# Mutational analysis of a nanobody designed against a YceI family protein

The target was a YceI family protein from Comamonadaceae, possibly a single domain of it. The site combined strand, helix and loop residues, with both hydrophobic and acidic side chains. All structures and binding outcomes described here came from computation, not experiment.

Target sequence: MTQTLALLSAAALGCSLAPAAWAQQNLLAQHSRIEFTFEQLGVPVTGHFKAFEGEIALKLDELPASRLRLDVDTGSATLGDAQTDAELRKAAWFDTAAFPKARFALDKLQATGKNEYQAHGTLTIKNISHPVQAPVRLEAANGHAMARGSFTIERLSYQVGSGEWSDTSVVANPVRVQFQLAIEGLNPAQ

Starting nanobody sequence: QVQLVESGGGLVQAGGSLRLSCAASGFTPSISAMYWYRQAPGKEREWVAAIIWSDGRTRYADSVKGRFTISRDNAKNTVYLQMNSLKPEDTAVYYCNVLQASPRRLPRFYWGQGTQVTVSA

Modelled complex:
């Protein structure tokens, strides 16, 4: 009869040890920003996404074990103009009714210097996936780490801005994505 | 306000020529592109030709390439469509259109009222 009580105690301790995967890293969306910049008839235009979330497990002392996935609400894209924002949700652009999320999934993180990395990942928009890579810098800030970087995509390779919008002399094909990600529980190297 | 007035349409025999004009006002040329579209009865509106106002680059739909020429006159704020070797299939209402950029939104289209082109066999 005493063995049964011991097994229950061991099971409780085992569960506590497993969930003690402390060092959960959390994306602080309210301190983060994802911007996109493109040209139209030579005029630069910058927008951003209002809503995104992430699952983050970066291991800076064991880079191959690092994991990161960002999900961006495509319906949250804004240039600050209601008519434009509605257009961006349509089939020719993000088609948010069919594809509510865009995703970045980290494939590899390589050190390039102190708190500097090359991130390799897969970006999926409208169910179309392409490899991307970006230099990333980490900085300590106010109780979290800030990850900053940028990369360029070709919007038409994701069918973003199709139909009459596919004319690259009017709306340029390159889109620069700039990100600032506030990550709680991540400690940059000293 | 952007205003566009097309003219120069009419009736012409196959193999003939017409020159369409589009007088434009109220736009900012350096950030604008000008277009010709057409719509045949019972069909959707289709793109025909484009010109970037600032540098004069042009593009054409495959169906009109080599037969049609778009051009502009900066002094008159006027866009032209020279249509040569006309075919019955070119019969449509032709619309002038301007697309103007903004730093704060996607470009907006501004349309004229159209001019009828009829090509008889």

Residues were numbered sequentially along each chain, without an antibody numbering scheme. Each step mutated the working design, meaning the best nanobody so far, and was compared with it.

## 1. Ala101Thr, Pro103Lys and Arg104Gly

The affinity of this triple CDR3 variant was estimated to be far lower than that of the working design, and it was discarded. Ala101 had nestled against the target's Gln40, Leu41 and Val43, Pro103 had rested on Val43, and Arg104 had only grazed Leu79 and Asp81. The variant could not be placed reliably on the target. Crowding by threonine or a loosened loop might have been responsible, but the mutations' effects could not be separated.

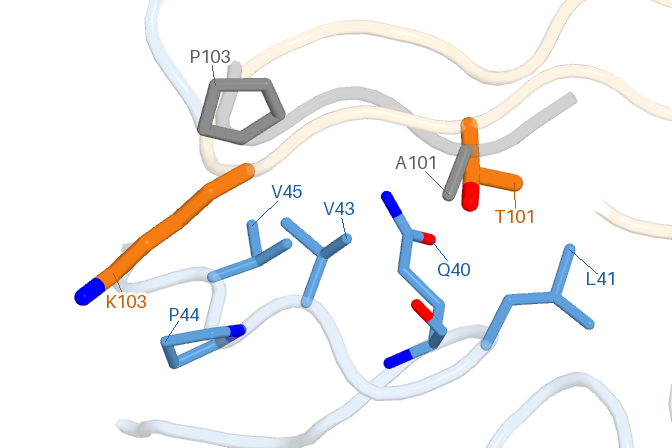
Ala101Thr and Pro103Lys are overlaid on the earlier pose, with old side chains gray, new ones orange and target residues, including Gln40, Leu41 and Val43, blue. Throughout, dashed lines are the polar contacts of just the one model drawn; the description keeps to bonds found in a majority of the models.

## 2. Ser54Arg, Arg57Asn and Arg104Ala

For this binder, the three mutations together were predicted to help binding, and all were carried forward. In CDR2, Arg54 brushed the target's Leu41 where serine had made no steady contact, while Asn57 gave up a faint contact with the target's Ser169. In CDR3, Ala104 remained as peripheral as the arginine it replaced. The binder's neighbouring Arg105 gained a salt bridge to the target's Asp81, which may have contributed, but no single mutation could be credited.

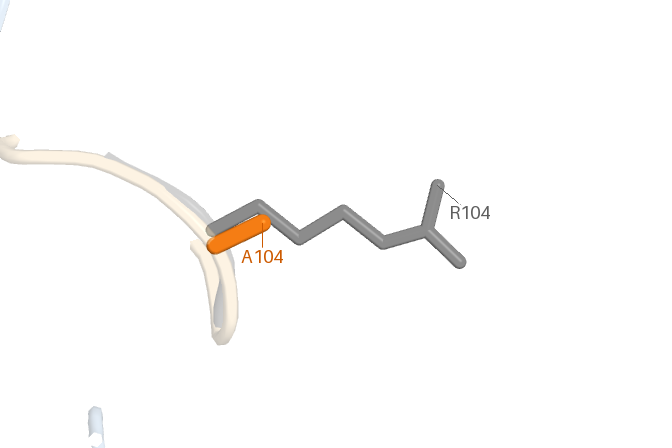
Arg104Ala is shown, with no target residue close enough to be drawn.

## 3. Ala101Met

Following Ala101Met, computed affinity decreased sharply relative to the working design, and alanine was kept. Its methyl group had fitted against the target's Gln40, Leu41 and Val43, whereas the methionine variant had no dependable bound arrangement. The space there was probably too tight for a longer side chain, even a hydrophobic one, a reading also compatible with the threonine in step 1.

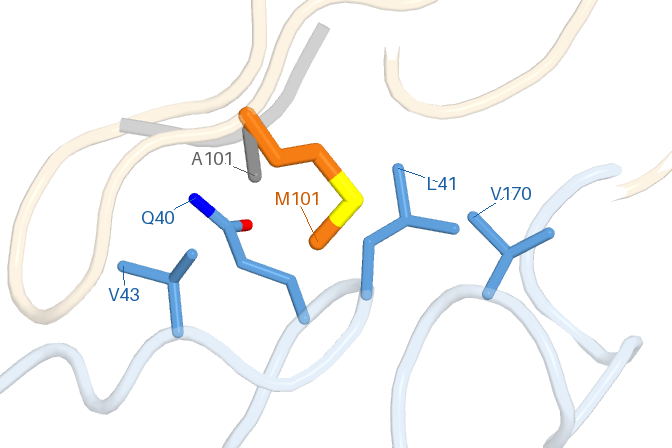
Ala101Met is overlaid on the earlier pose beside the target's Gln40, Leu41, Val43 and Val170.

## 4. Ile31Arg

Per the model, Ile31Arg in CDR1 probably did not alter affinity appreciably, and it was not adopted. Both residues lay against the target's Val43, suggesting that arginine's aliphatic stem could stand in for isoleucine. The binder's Arg59 also gained a hydrogen bond to the target's Ser169, without evident benefit.

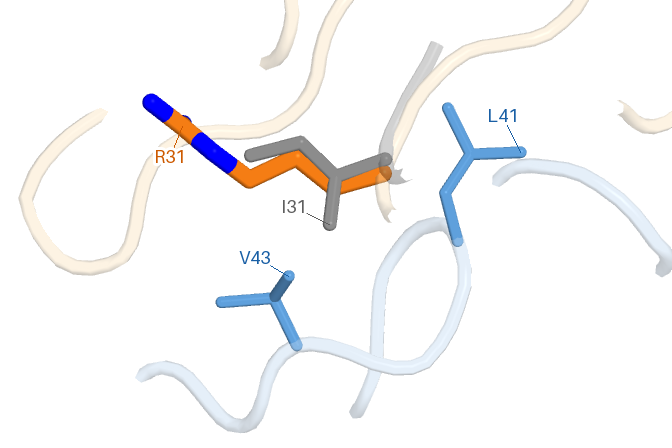
Ile31Arg is shown with the target's Leu41 and Val43.

## 5. Ala33Tyr

Ala33Tyr, also in CDR1, tended to worsen predicted binding greatly and was dropped. Alanine had sat directly against the target's Leu41, but with tyrosine no convincing complex emerged. The aromatic ring presumably needed more room than this close approach allowed.

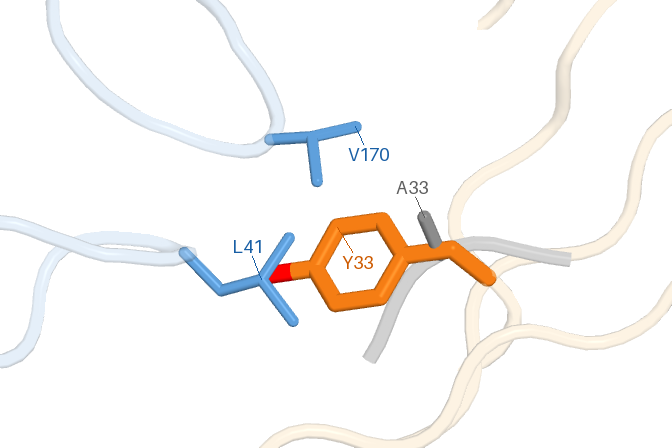
Ala33Tyr is shown with the target's Leu41 and Val170.

## 6. Leu99Ile

The Leu99Ile variant's affinity was estimated to be close to that of the working design, which stayed unchanged. In CDR3, leucine had leaned on the target's Val170, while isoleucine only skimmed Val170 and Leu41. Elsewhere, the binder's Tyr35 gained contact with the target's Val170 and a hydrogen bond to Asp167, and the binder's Arg59 again bonded to the target's Ser169. A hydrophobic residue of equal size appeared to be tolerated.

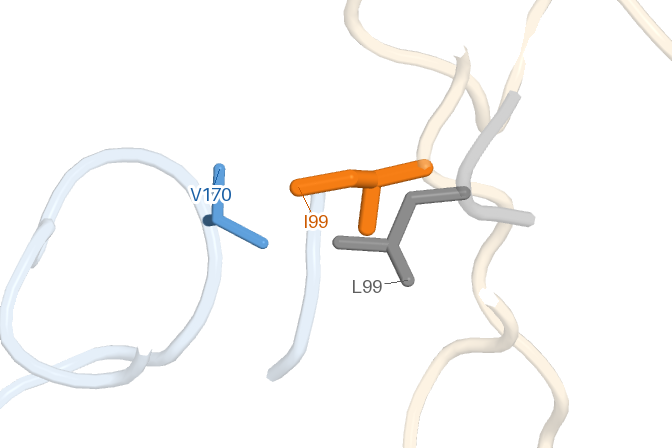
Leu99Ile is shown with the target's Val170.

## 7. Pro107Gly

In this nanobody, Pro107Gly in CDR3 was predicted to help binding, and it joined the working design. Proline had pressed against the target's Gln40 and Trp165, whereas glycine formed a backbone hydrogen bond to Gln40. Glycine has the amide hydrogen that proline lacks, as well as greater backbone freedom, and either could have enabled this bond.

The binder's Arg105 lost its salt bridge to the target's Asp81, and its Arg59 gained the bond to the target's Ser169. Because that bond had also appeared in neutral variants, the new backbone interaction was the likelier source of the gain.

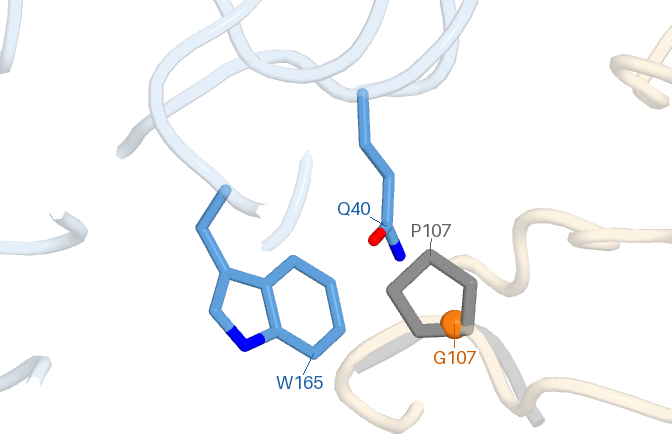
Pro107Gly is shown with the target's Gln40 and Trp165.

## 8. Tyr35Phe, Ile52Glu and Ser102Tyr

With the working design as reference, modelled affinity decreased after these three mutations, and none was retained. Phe35 in CDR1 met the target's Val170 more fully than tyrosine had, while Tyr102 in CDR3, like serine, touched the target only lightly. In CDR2, Ile52 had covered the target's Leu41, but Glu52 merely grazed Ser169.

The binder's Ile31 and Ala101 lost contact with the target's Val43, and the binder's Ala33 with Leu41. Firmer contact between the binder's Leu99 and the target's Val170, and a restored salt bridge from Arg105 to the target's Asp81, did not compensate. Placing a carboxylate beside the hydrophobic patch was a plausible cause, though it was not tested alone.

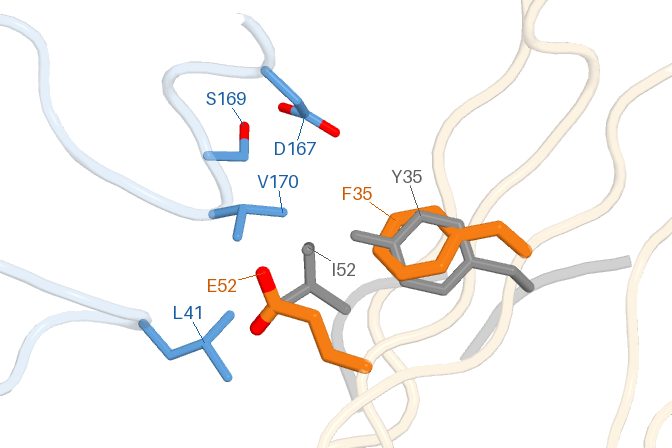
Ile52Glu and Tyr35Phe are shown with the target's Leu41, Asp167, Ser169 and Val170.

## 9. Phe109Arg

According to the model, Phe109Arg in CDR3 probably boosted affinity, and it was carried forward. Phenylalanine had lain against the target's Glu164 and Trp165, whereas arginine formed a salt bridge with Glu164. The binder's framework residue Tyr37 also gained a hydrogen bond to that glutamate, and the binder's Ile52 gained contact with the target's Ser169. This acidic loop seemed better served by a complementary charge than by an aromatic ring.

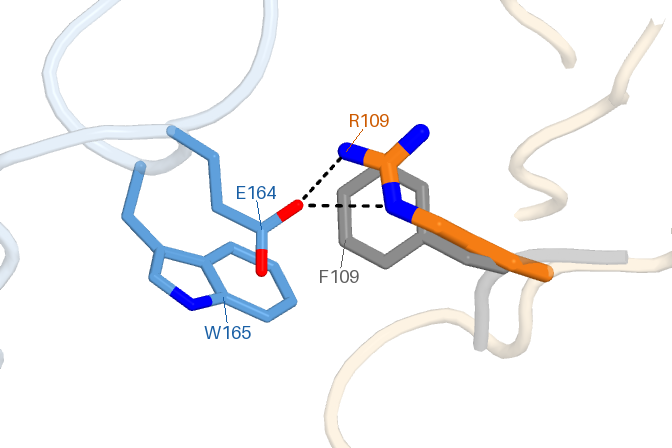
Phe109Arg is shown with the target's Glu164 and Trp165.

## 10. Arg105Tyr

Arg105Tyr in CDR3 tended to worsen computed binding and was set aside. Both side chains rested against the target's Asp81, so the contacts did not explain the decline. Although the working design no longer had a salt bridge here, a positive charge near the aspartate may still have been useful.

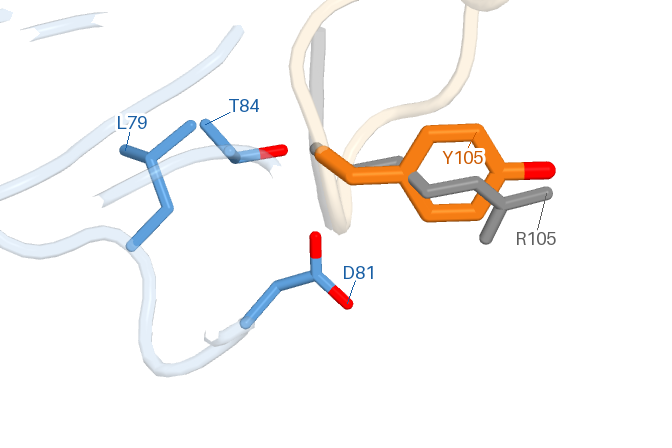
Arg105Tyr is shown with the target's Leu79, Asp81 and Thr84.

## 11. Ala33Thr

Affinity for the target was estimated to be much lower with Ala33Thr, so alanine remained. Its close contact with the target's Leu41 gave way to glancing contacts with Leu41 and Val170. The binder's Ile52 also lost its hold on Leu41, although Arg105 gained a backbone hydrogen bond to the target's Gln40. Together with step 5, this suggested that even modest extra bulk at position 33 disrupted the fit around Leu41.

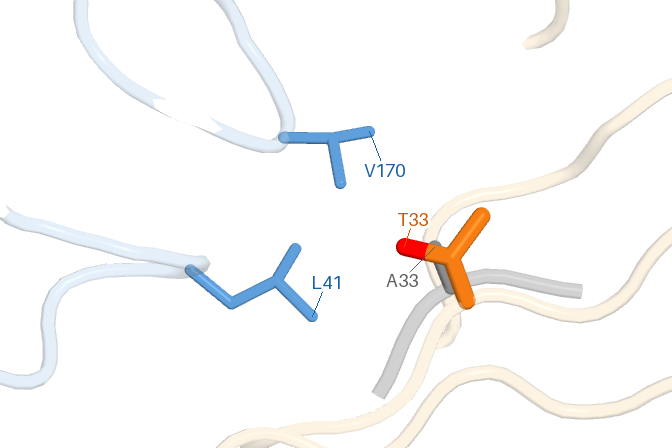
Ala33Thr is shown with the target's Leu41 and Val170.

## 12. Leu99Gly

Leu99Gly was predicted to hinder binding severely and was not kept. By this stage leucine made only light contact with the target's Leu41, Trp165 and Val170, yet the glycine variant had no well-defined position on the target. Since isoleucine had been tolerated, hydrophobic bulk here may have filled space or supported CDR3 in a way those contacts understated.

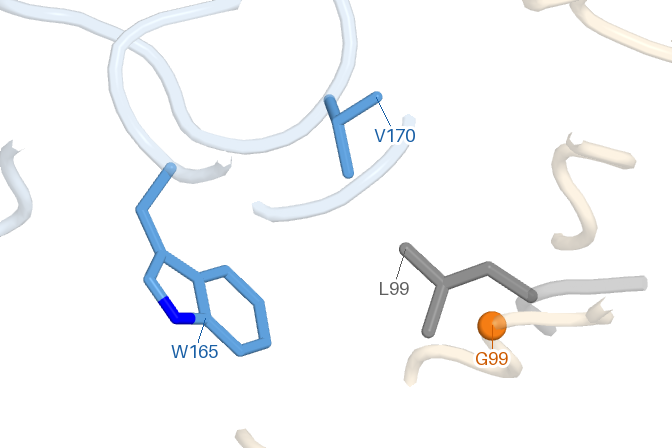
Leu99Gly is shown with the target's Trp165 and Val170.

## 13. Ser32Val, Leu99Arg and Arg108Ser

Following these three mutations, predicted affinity fell far below that of the working design, and all were discarded. Ser32 in CDR1 had just reached the target's Leu41, Leu99 had bordered Leu41, Trp165 and Val170, and Arg108 in CDR3 had formed a salt bridge with the target's Asp81. No reliable complex was obtained. Introducing a charge among hydrophobic residues and removing the salt bridge were both plausible causes, but neither was isolated.

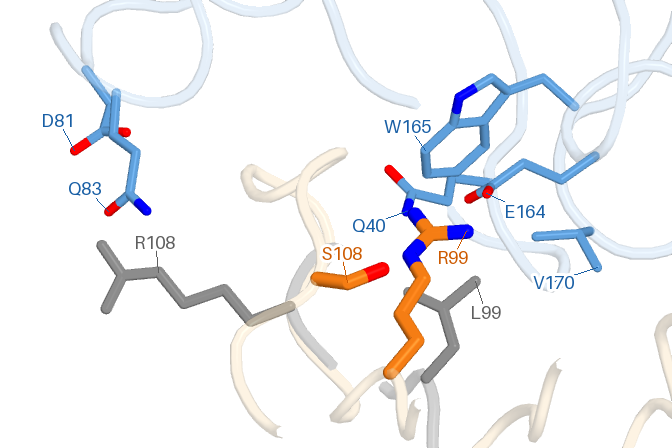
Leu99Arg and Arg108Ser are overlaid on the earlier pose with target residues including Asp81, Trp165 and Val170.

## 14. Ala104Arg

Per the model, Ala104Arg probably left affinity about the same, and the working design was unchanged. Either residue only skirted the target's Leu79 and Asp81, and backbone hydrogen bonds gained from the binder's Ser102 and Arg105 to the target's Gln40 brought no clear advantage. This reversal hinted that the gain in step 2 owed more to the CDR2 mutations, although the background had since changed.

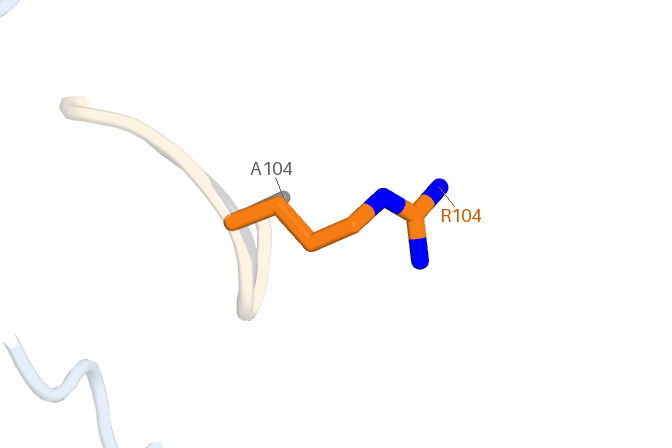
Ala104Arg is shown, with no target residue near enough to be drawn.

## 15. Arg105Ser

Arg105Ser tended to weaken modelled binding and was not adopted. Serine, like arginine, stayed in contact with the target's Asp81. Because a small and a large uncharged replacement had both fared worse, loss of positive charge was a more consistent explanation than size.

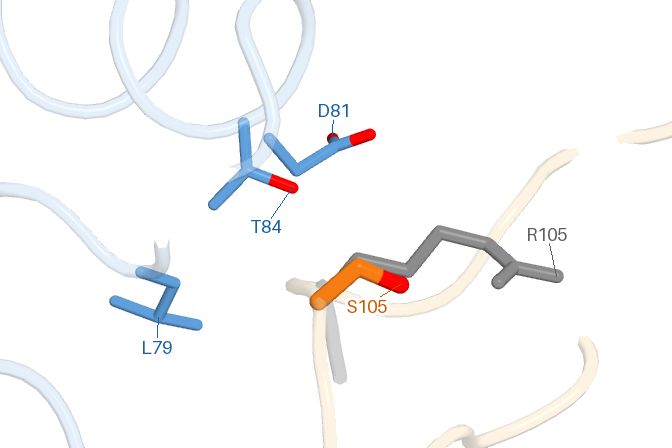
Arg105Ser is shown with the target's Leu79, Asp81 and Thr84.

## The final design and the target's preferences

The best design overall came from step 9 and carried Ser54Arg, Arg57Asn, Arg104Ala, Pro107Gly and Phe109Arg. Its interface was modelled with confidence, and it was predicted to bind far better than the starting nanobody.

Final nanobody sequence: QVQLVESGGGLVQAGGSLRLSCAASGFTPSISAMYWYRQAPGKEREWVAAIIWRDGNTRYADSVKGRFTISRDNAKNTVYLQMNSLKPEDTAVYYCNVLQASPARLGRRYWGQGTQVTVSA

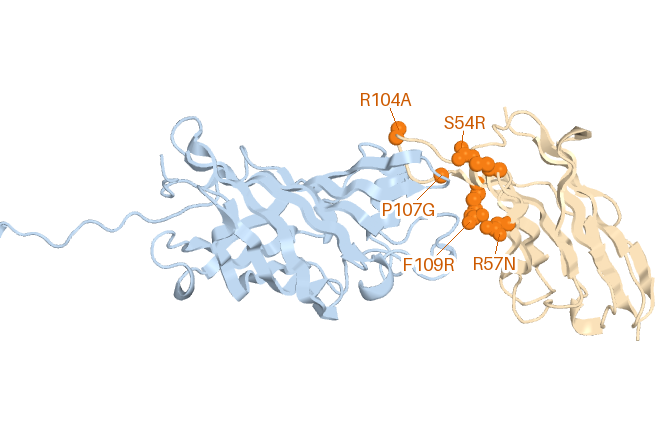
The whole final complex is shown with the target pale blue, the binder pale orange and side chains differing from the start as orange spheres.

The predictions favored a close, nonpolar fit around the target's Leu41 and Val43, with alanine at binder positions 33 and 101, leucine or isoleucine at 99, and probably a hydrophobic residue at 52. Glycine was preferred to proline at 107, where the backbone bonded to the target's Gln40. The binder's Leu106 contacted the target's Phe38, Thr84, Glu87 and Trp93, but was never varied.

Around this core, the predictions favored positive charge facing the target's acids: Arg109 with Glu164, and Arg105 near Asp81. The binder's Arg108 and Arg59 formed salt bridges with the target's Asp81 and Asp167, respectively, though their individual value was not established. Binder positions 31 and 104 tolerated the alternatives tried. The changes to avoid, on these predictions, were enlarging Ala33 or Ala101, stripping the side chain from position 99, neutralizing Arg105 and, less certainly, placing charges at 52 or 99.